# Mutating a minibinder against a condensation domain-containing protein

The target is a condensation domain-containing protein from Enterobacterales.

Target sequence: RLATIPFIASPFPLTPIQHAYWIGRKNLFNYGGVACHAIFEWDCQRHIWEPASLEKAWNKVIQRHDMLRMIIDDDGQQRILKEVPYFHFIQHDLTNLTQQEQQESLTQIREALSYRVLPTESWPLFEVEISWLNNDCYRLHINLDLLQFDTMSFKILFDDLFNAYSGQELIPQTFTFRDYCLKNQTNRNSDEWKMAWCYWQDLFTFCPIFTDKEFIHY

Starting binder: MDMRFRLLINFRGNPFFRRKLREFMRRFFEGRDDDLELDPGNGTVFVETDSYEELMEFLDRLFEYLES

All structures and binding outcomes here are computer predictions, not measurements.

## R4L, R12F, L55Y and F63L

Once R4L, R12F, L55Y and F63L are in the sequence, predicted affinity is lower. Binder loop position 12 trades its hydrogen bond to target Y115 for wider nonpolar contact, while the smaller L63 loses target L146. The binder's Y55 gains a hydrogen bond to target W42, and its L4 keeps only a backbone bond to target D43. The binder also shifts, so blame is hard to assign. The starting binder remains the parent sequence.

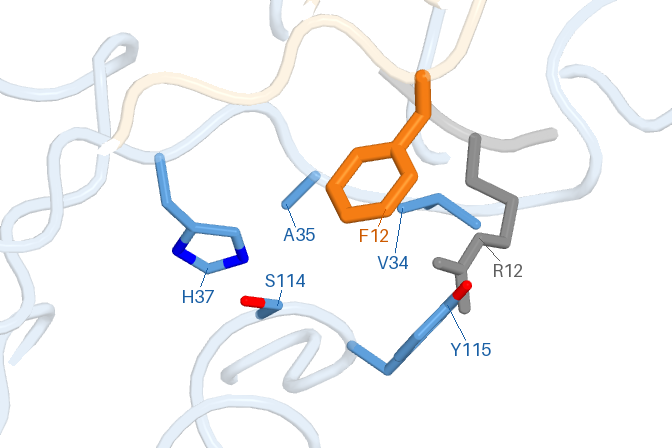
R12F near target V34, S114 and Y115, with the old side chain gray, the new one orange and target residues blue. Each close-up shows one of several predicted models, with close polar atoms joined by dashes; the description keeps to bonds found in a majority of the models.

## G13I and F58Q

In the model, G13I and F58Q render the binder less sticky toward the target. The loop's new isoleucine reaches target Y31 and V34, but the binder moves. Position 58, in its second helix, makes no lasting target contact either way. Both mutations are dropped.

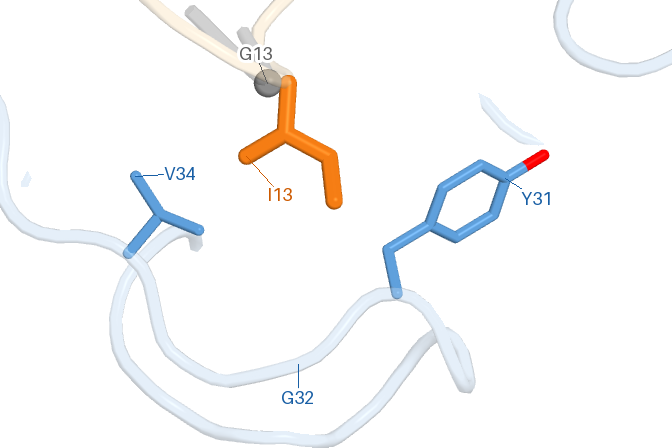
G13I near target Y31 and V34, with the old binder laid onto the new pose.

## N14L and F17W

For N14L with F17W, predicted binding stays about level. Binder position 14 exchanges a hydrogen bond to target A20's backbone for contact with target Y21. In the binder's first helix, tryptophan loses phenylalanine's hold on target I17, A20 and Y21. Gains and losses may cancel as the binder repositions, and the parent sequence stands.

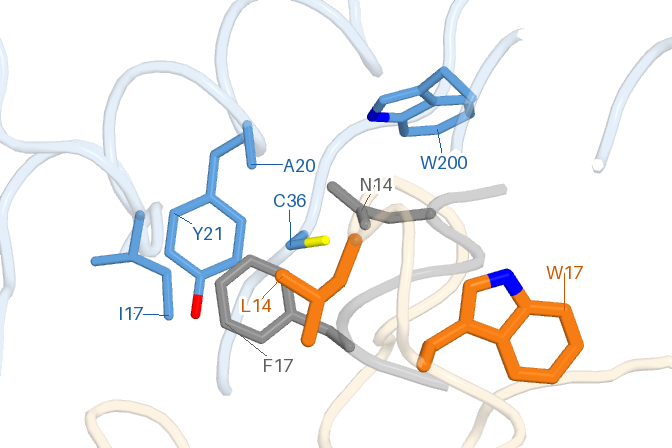
N14L and F17W near target I17, A20 and Y21, with the old binder laid onto the new pose.

## F17I and F63K

With F17I and F63K in place, computed affinity falls. Binder position 17 again lets go of the target helix, and lysine 63 meets target T151 instead of L146 and F154. Removing both rings from nonpolar patches probably explains the cost. Neither mutation is kept.

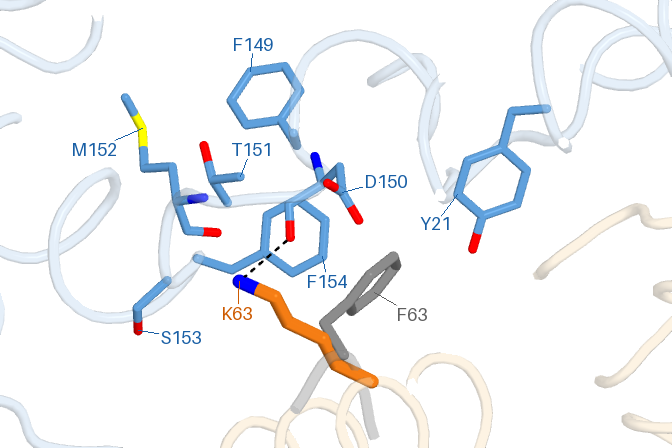
F63K near target D150, T151 and F154.

## F5L

F5L makes the modelled binder stickier. This position, on the binder's first strand, rests against target W42 with either side chain. Leucine may fit more comfortably, but the contacts do not explain the gain. F5L joins the parent sequence.

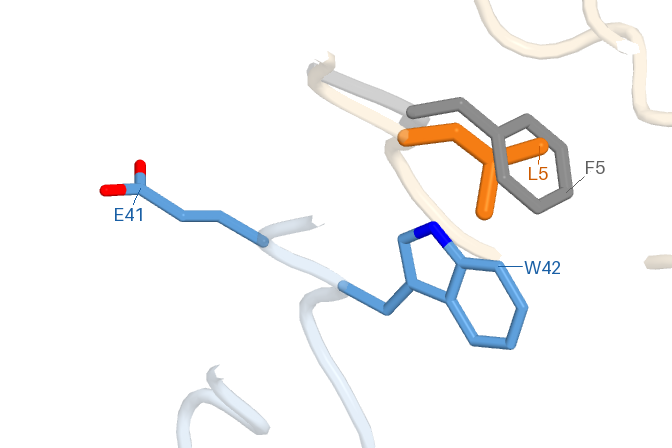
F5L beside target E41 and W42.

## L8E

L8E moves predicted binding in no clear direction. This strand position keeps its backbone hydrogen bond to target I39, while its side chain swaps packing against target I39 and R110 for a hydrogen bond to S114. The trade appears roughly even, and leucine stays.

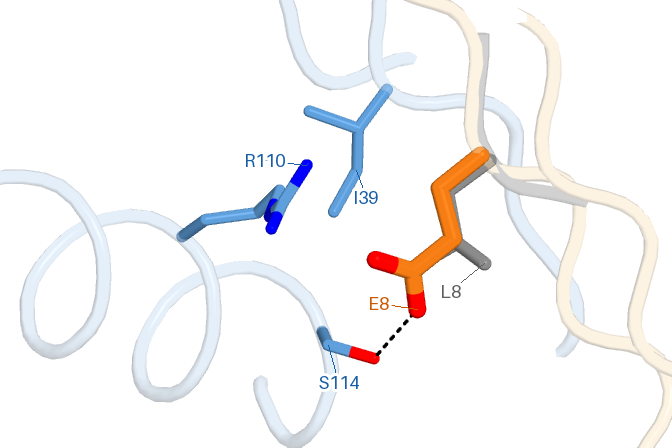
L8E near target I39, R110 and S114, with the old binder laid onto the new pose.

## F63M and E64A

Once F63M and E64A enter the second helix, expected affinity is essentially unchanged. Methionine, flexible and nonpolar, covers target L146 and F154 as phenylalanine does, and binder position 64 has no consistent target partner before or after. This design is set aside.

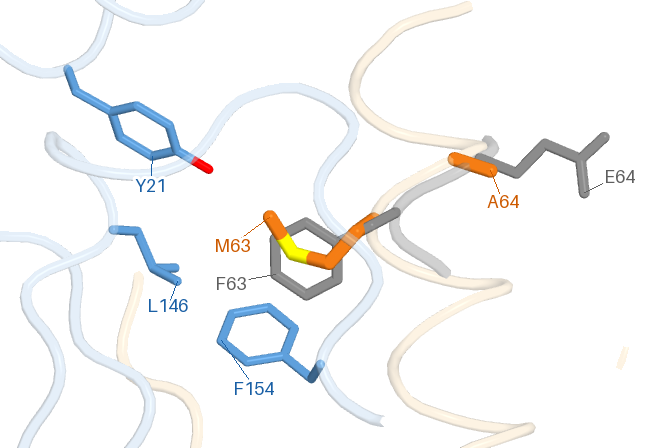
F63M and E64A with target Y21, L146 and F154.

## M3R, L8M, F11V and R12Y

M3R, L8M, F11V and R12Y leave the binder about as sticky in the prediction. Each sheds something: binder position 3 loses target W42, position 8 its packing against target I39, position 11 target L146, and position 12 its hydrogen bond to target Y115. Why these losses cost so little is unclear. None of the mutations is carried forward.

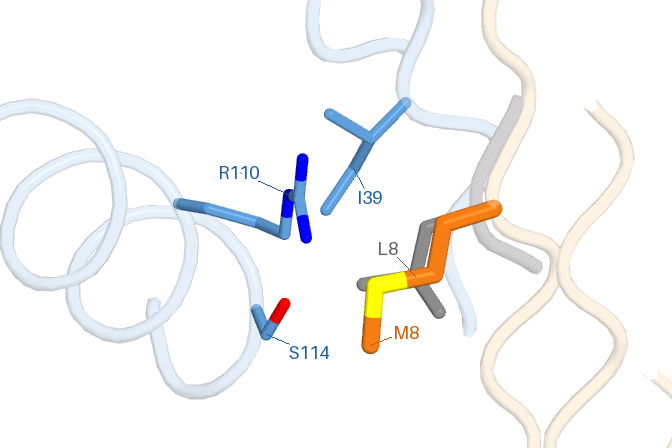
L8M near target I39, R110 and S114.

## R6S, L7V, R12A and E64A

For R6S, L7V, R12A and E64A together, predicted binding heads upward. On the binder's strand, serine 6 keeps the backbone bond to target E41. It gives up a salt bridge to target D43 but removes a positive charge near target R110 and R139, which may relieve repulsion.

Binder V7 retains target F40 while losing A38, binder A12 touches target V34 rather than Y115, and position 64 stays off the interface. No single mutation can take the credit, and all four enter the parent sequence.

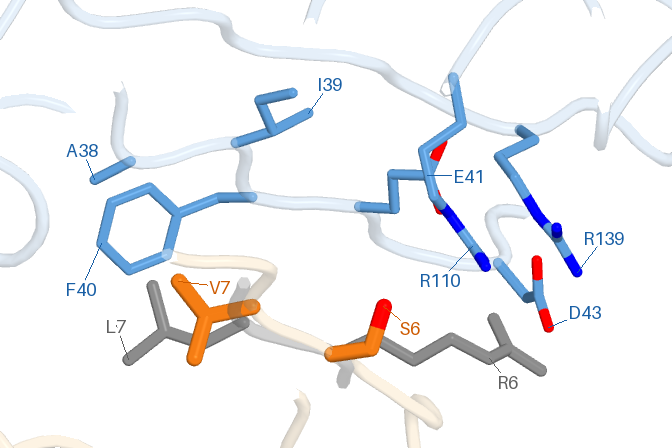
R6S and L7V near target F40, E41, D43, R110 and R139.

## L8F and V47A

With L8F and V47A added, computed affinity is higher. Phenylalanine preserves the backbone bond to target I39 and lies against S114, whereas leucine leans on target I39 and R110. Position 47, in the binder's third strand, has no persistent target contact. The ring is the likelier contributor, though alanine could act through the fold. Both are kept.

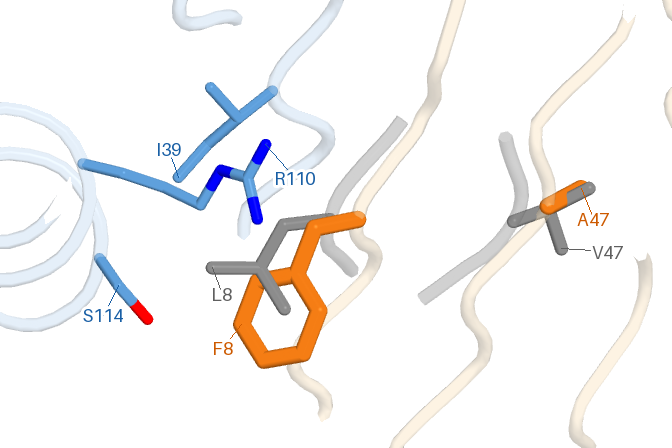
L8F and V47A with target I39, R110 and S114.

## M3Y, I9Y, A12M and Y52V

In the model, M3Y, I9Y, A12M and Y52V render the binder far less sticky. It cannot be placed reliably, so the new contacts are unknown. In the parent sequence, M3 nestles by target W42 and W49, I9 meets target A38, and A12 meets target V34. Binder Y52 sits among target W42, F158 and F162 and hydrogen-bonds to D159. Crowding or the loss of that tyrosine could be responsible, and the design is discarded.

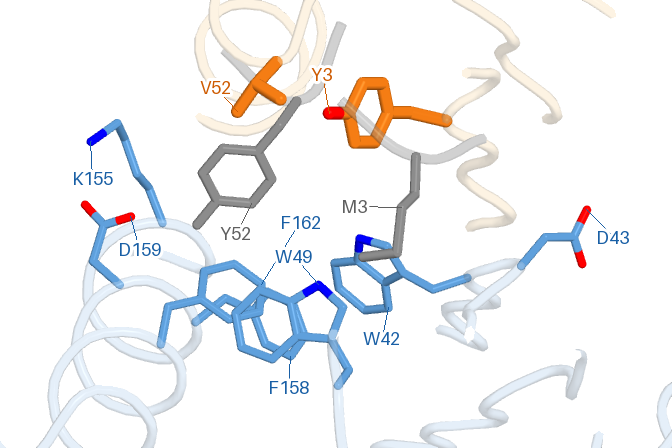
M3Y and Y52V laid onto the earlier pose, near target W42, W49, F158, D159 and F162.

## F63M

F63M alone sends predicted binding sharply downward. Methionine now reaches target F154 but misses L146, and along the same binder helix, Y52 loses target W42 and M56 loses target F40. This mutation was tolerated earlier alongside E64A, so its effect seems to depend on the surrounding sequence. Phenylalanine stays.

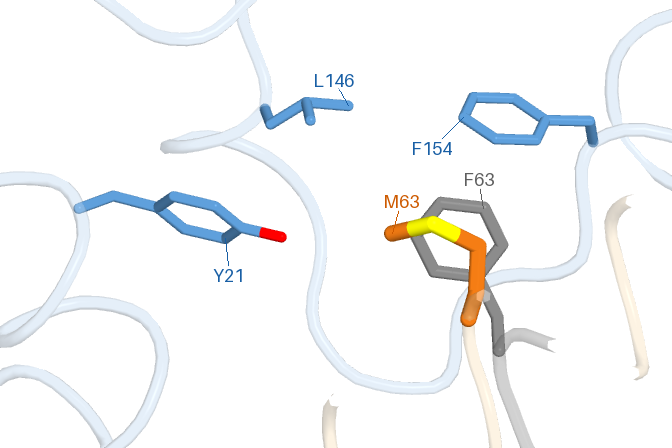
F63M near target Y21, L146 and F154.

## F8E

Once F8E is in the sequence, predicted affinity drops. The backbone bond to target I39 survives, but the ring's contact with target S114 is gone, and this time glutamate forms no hydrogen bond there. Since glutamate earlier matched leucine, phenylalanine may suit this spot better than either. The parent sequence keeps F8.

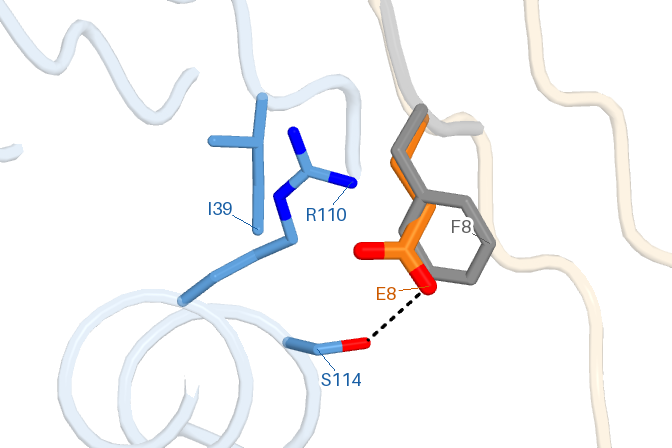
F8E near target I39, R110 and S114.

## F11L

F11L makes the modelled binder scarcely more or less sticky. The smaller loop residue holds target C36 but releases Y21 and L146. New contacts nearby may compensate, including binder F8 with target I39 and binder N14 with target C36. The mutation is not adopted.

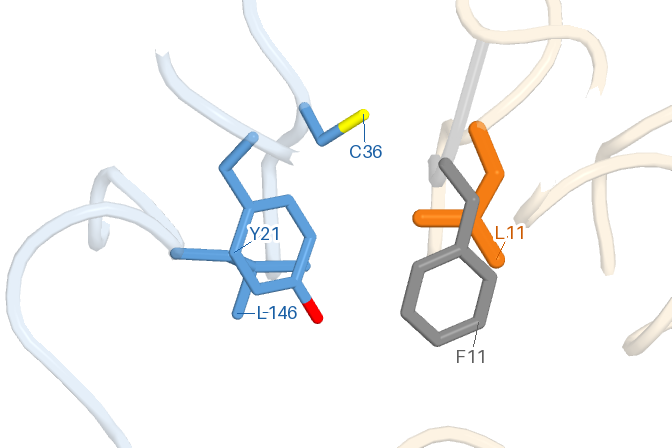
F11L near target Y21, C36 and L146.

## G13A and F16E

For G13A with F16E, computed binding turns steeply downward. Binder position 13 goes from grazing target Y31 to contacting G24, while glutamate 16 abandons target I17 and only brushes Y199. The binder's F11 and F17 lose contacts too. A stiffer loop, a charge beside a nonpolar patch, or both could be at fault. The parent sequence is unchanged.

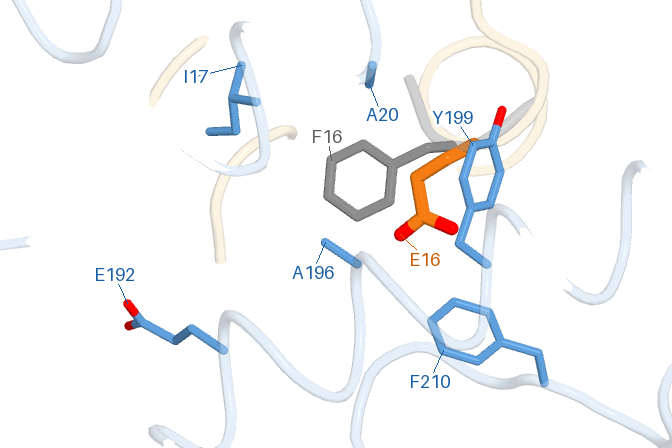
F16E near target I17, A20 and Y199.

## G13I

With only G13I introduced, expected affinity is much lower. Isoleucine presses against target Y31, but binder N10 loses its hydrogen bond to target S114, binder F11 loses target C36, and binder M56 loses target F40. Every design replacing this glycine fares worse, suggesting that the loop needs its small size or backbone freedom. Glycine stays.

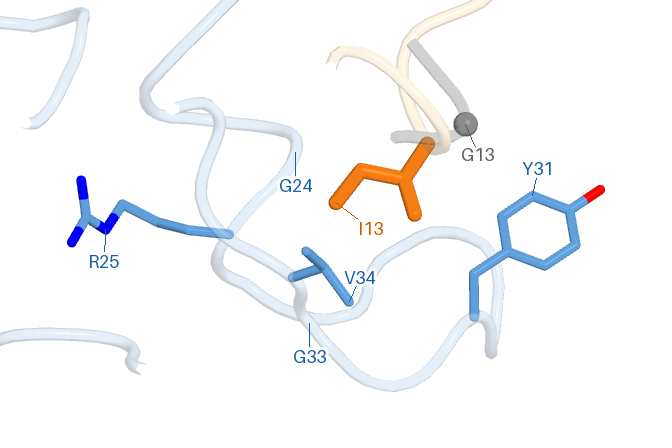
G13I near target G24, Y31 and V34.

## The resulting binder

The best design carries F5L, R6S, L7V, L8F, R12A, V47A and E64A. It is predicted to bind far better than the start, with a confidently modelled interface.

Final sequence: MDMRLSVFINFAGNPFFRRKLREFMRRFFEGRDDDLELDPGNGTVFAETDSYEELMEFLDRLFAYLES

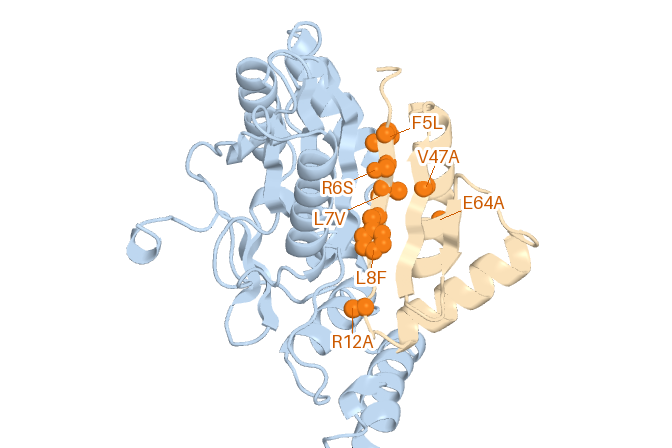
The final complex, with the target pale blue, the binder pale orange and mutated side chains as orange spheres.

## What this target wants

The predictions favor a binder strand whose positions 4, 6, 8 and 10 form backbone hydrogen bonds with target D43, E41, I39 and H37. Along it, they prefer leucine at 5 against target W42 and probably phenylalanine at 8 against target S114. Smaller, uncharged residues at binder positions 6, 7 and 12 do well as a group.

Around that strand, the favored design covers nonpolar target patches with large hydrophobic side chains: binder F16 and F17 on target I17, binder Y52 on target F158 and F162, and binder M56, L59 and F63 on target F154. Binder position 11 tolerates smaller nonpolar residues.

The predictions argue against replacing binder G13 or F63. Less certainly, because these mutations come in groups, they discourage a charge at 16, arginine at 6 beside the target's arginines, and enlarging positions 3, 9 and 12 while shrinking 52.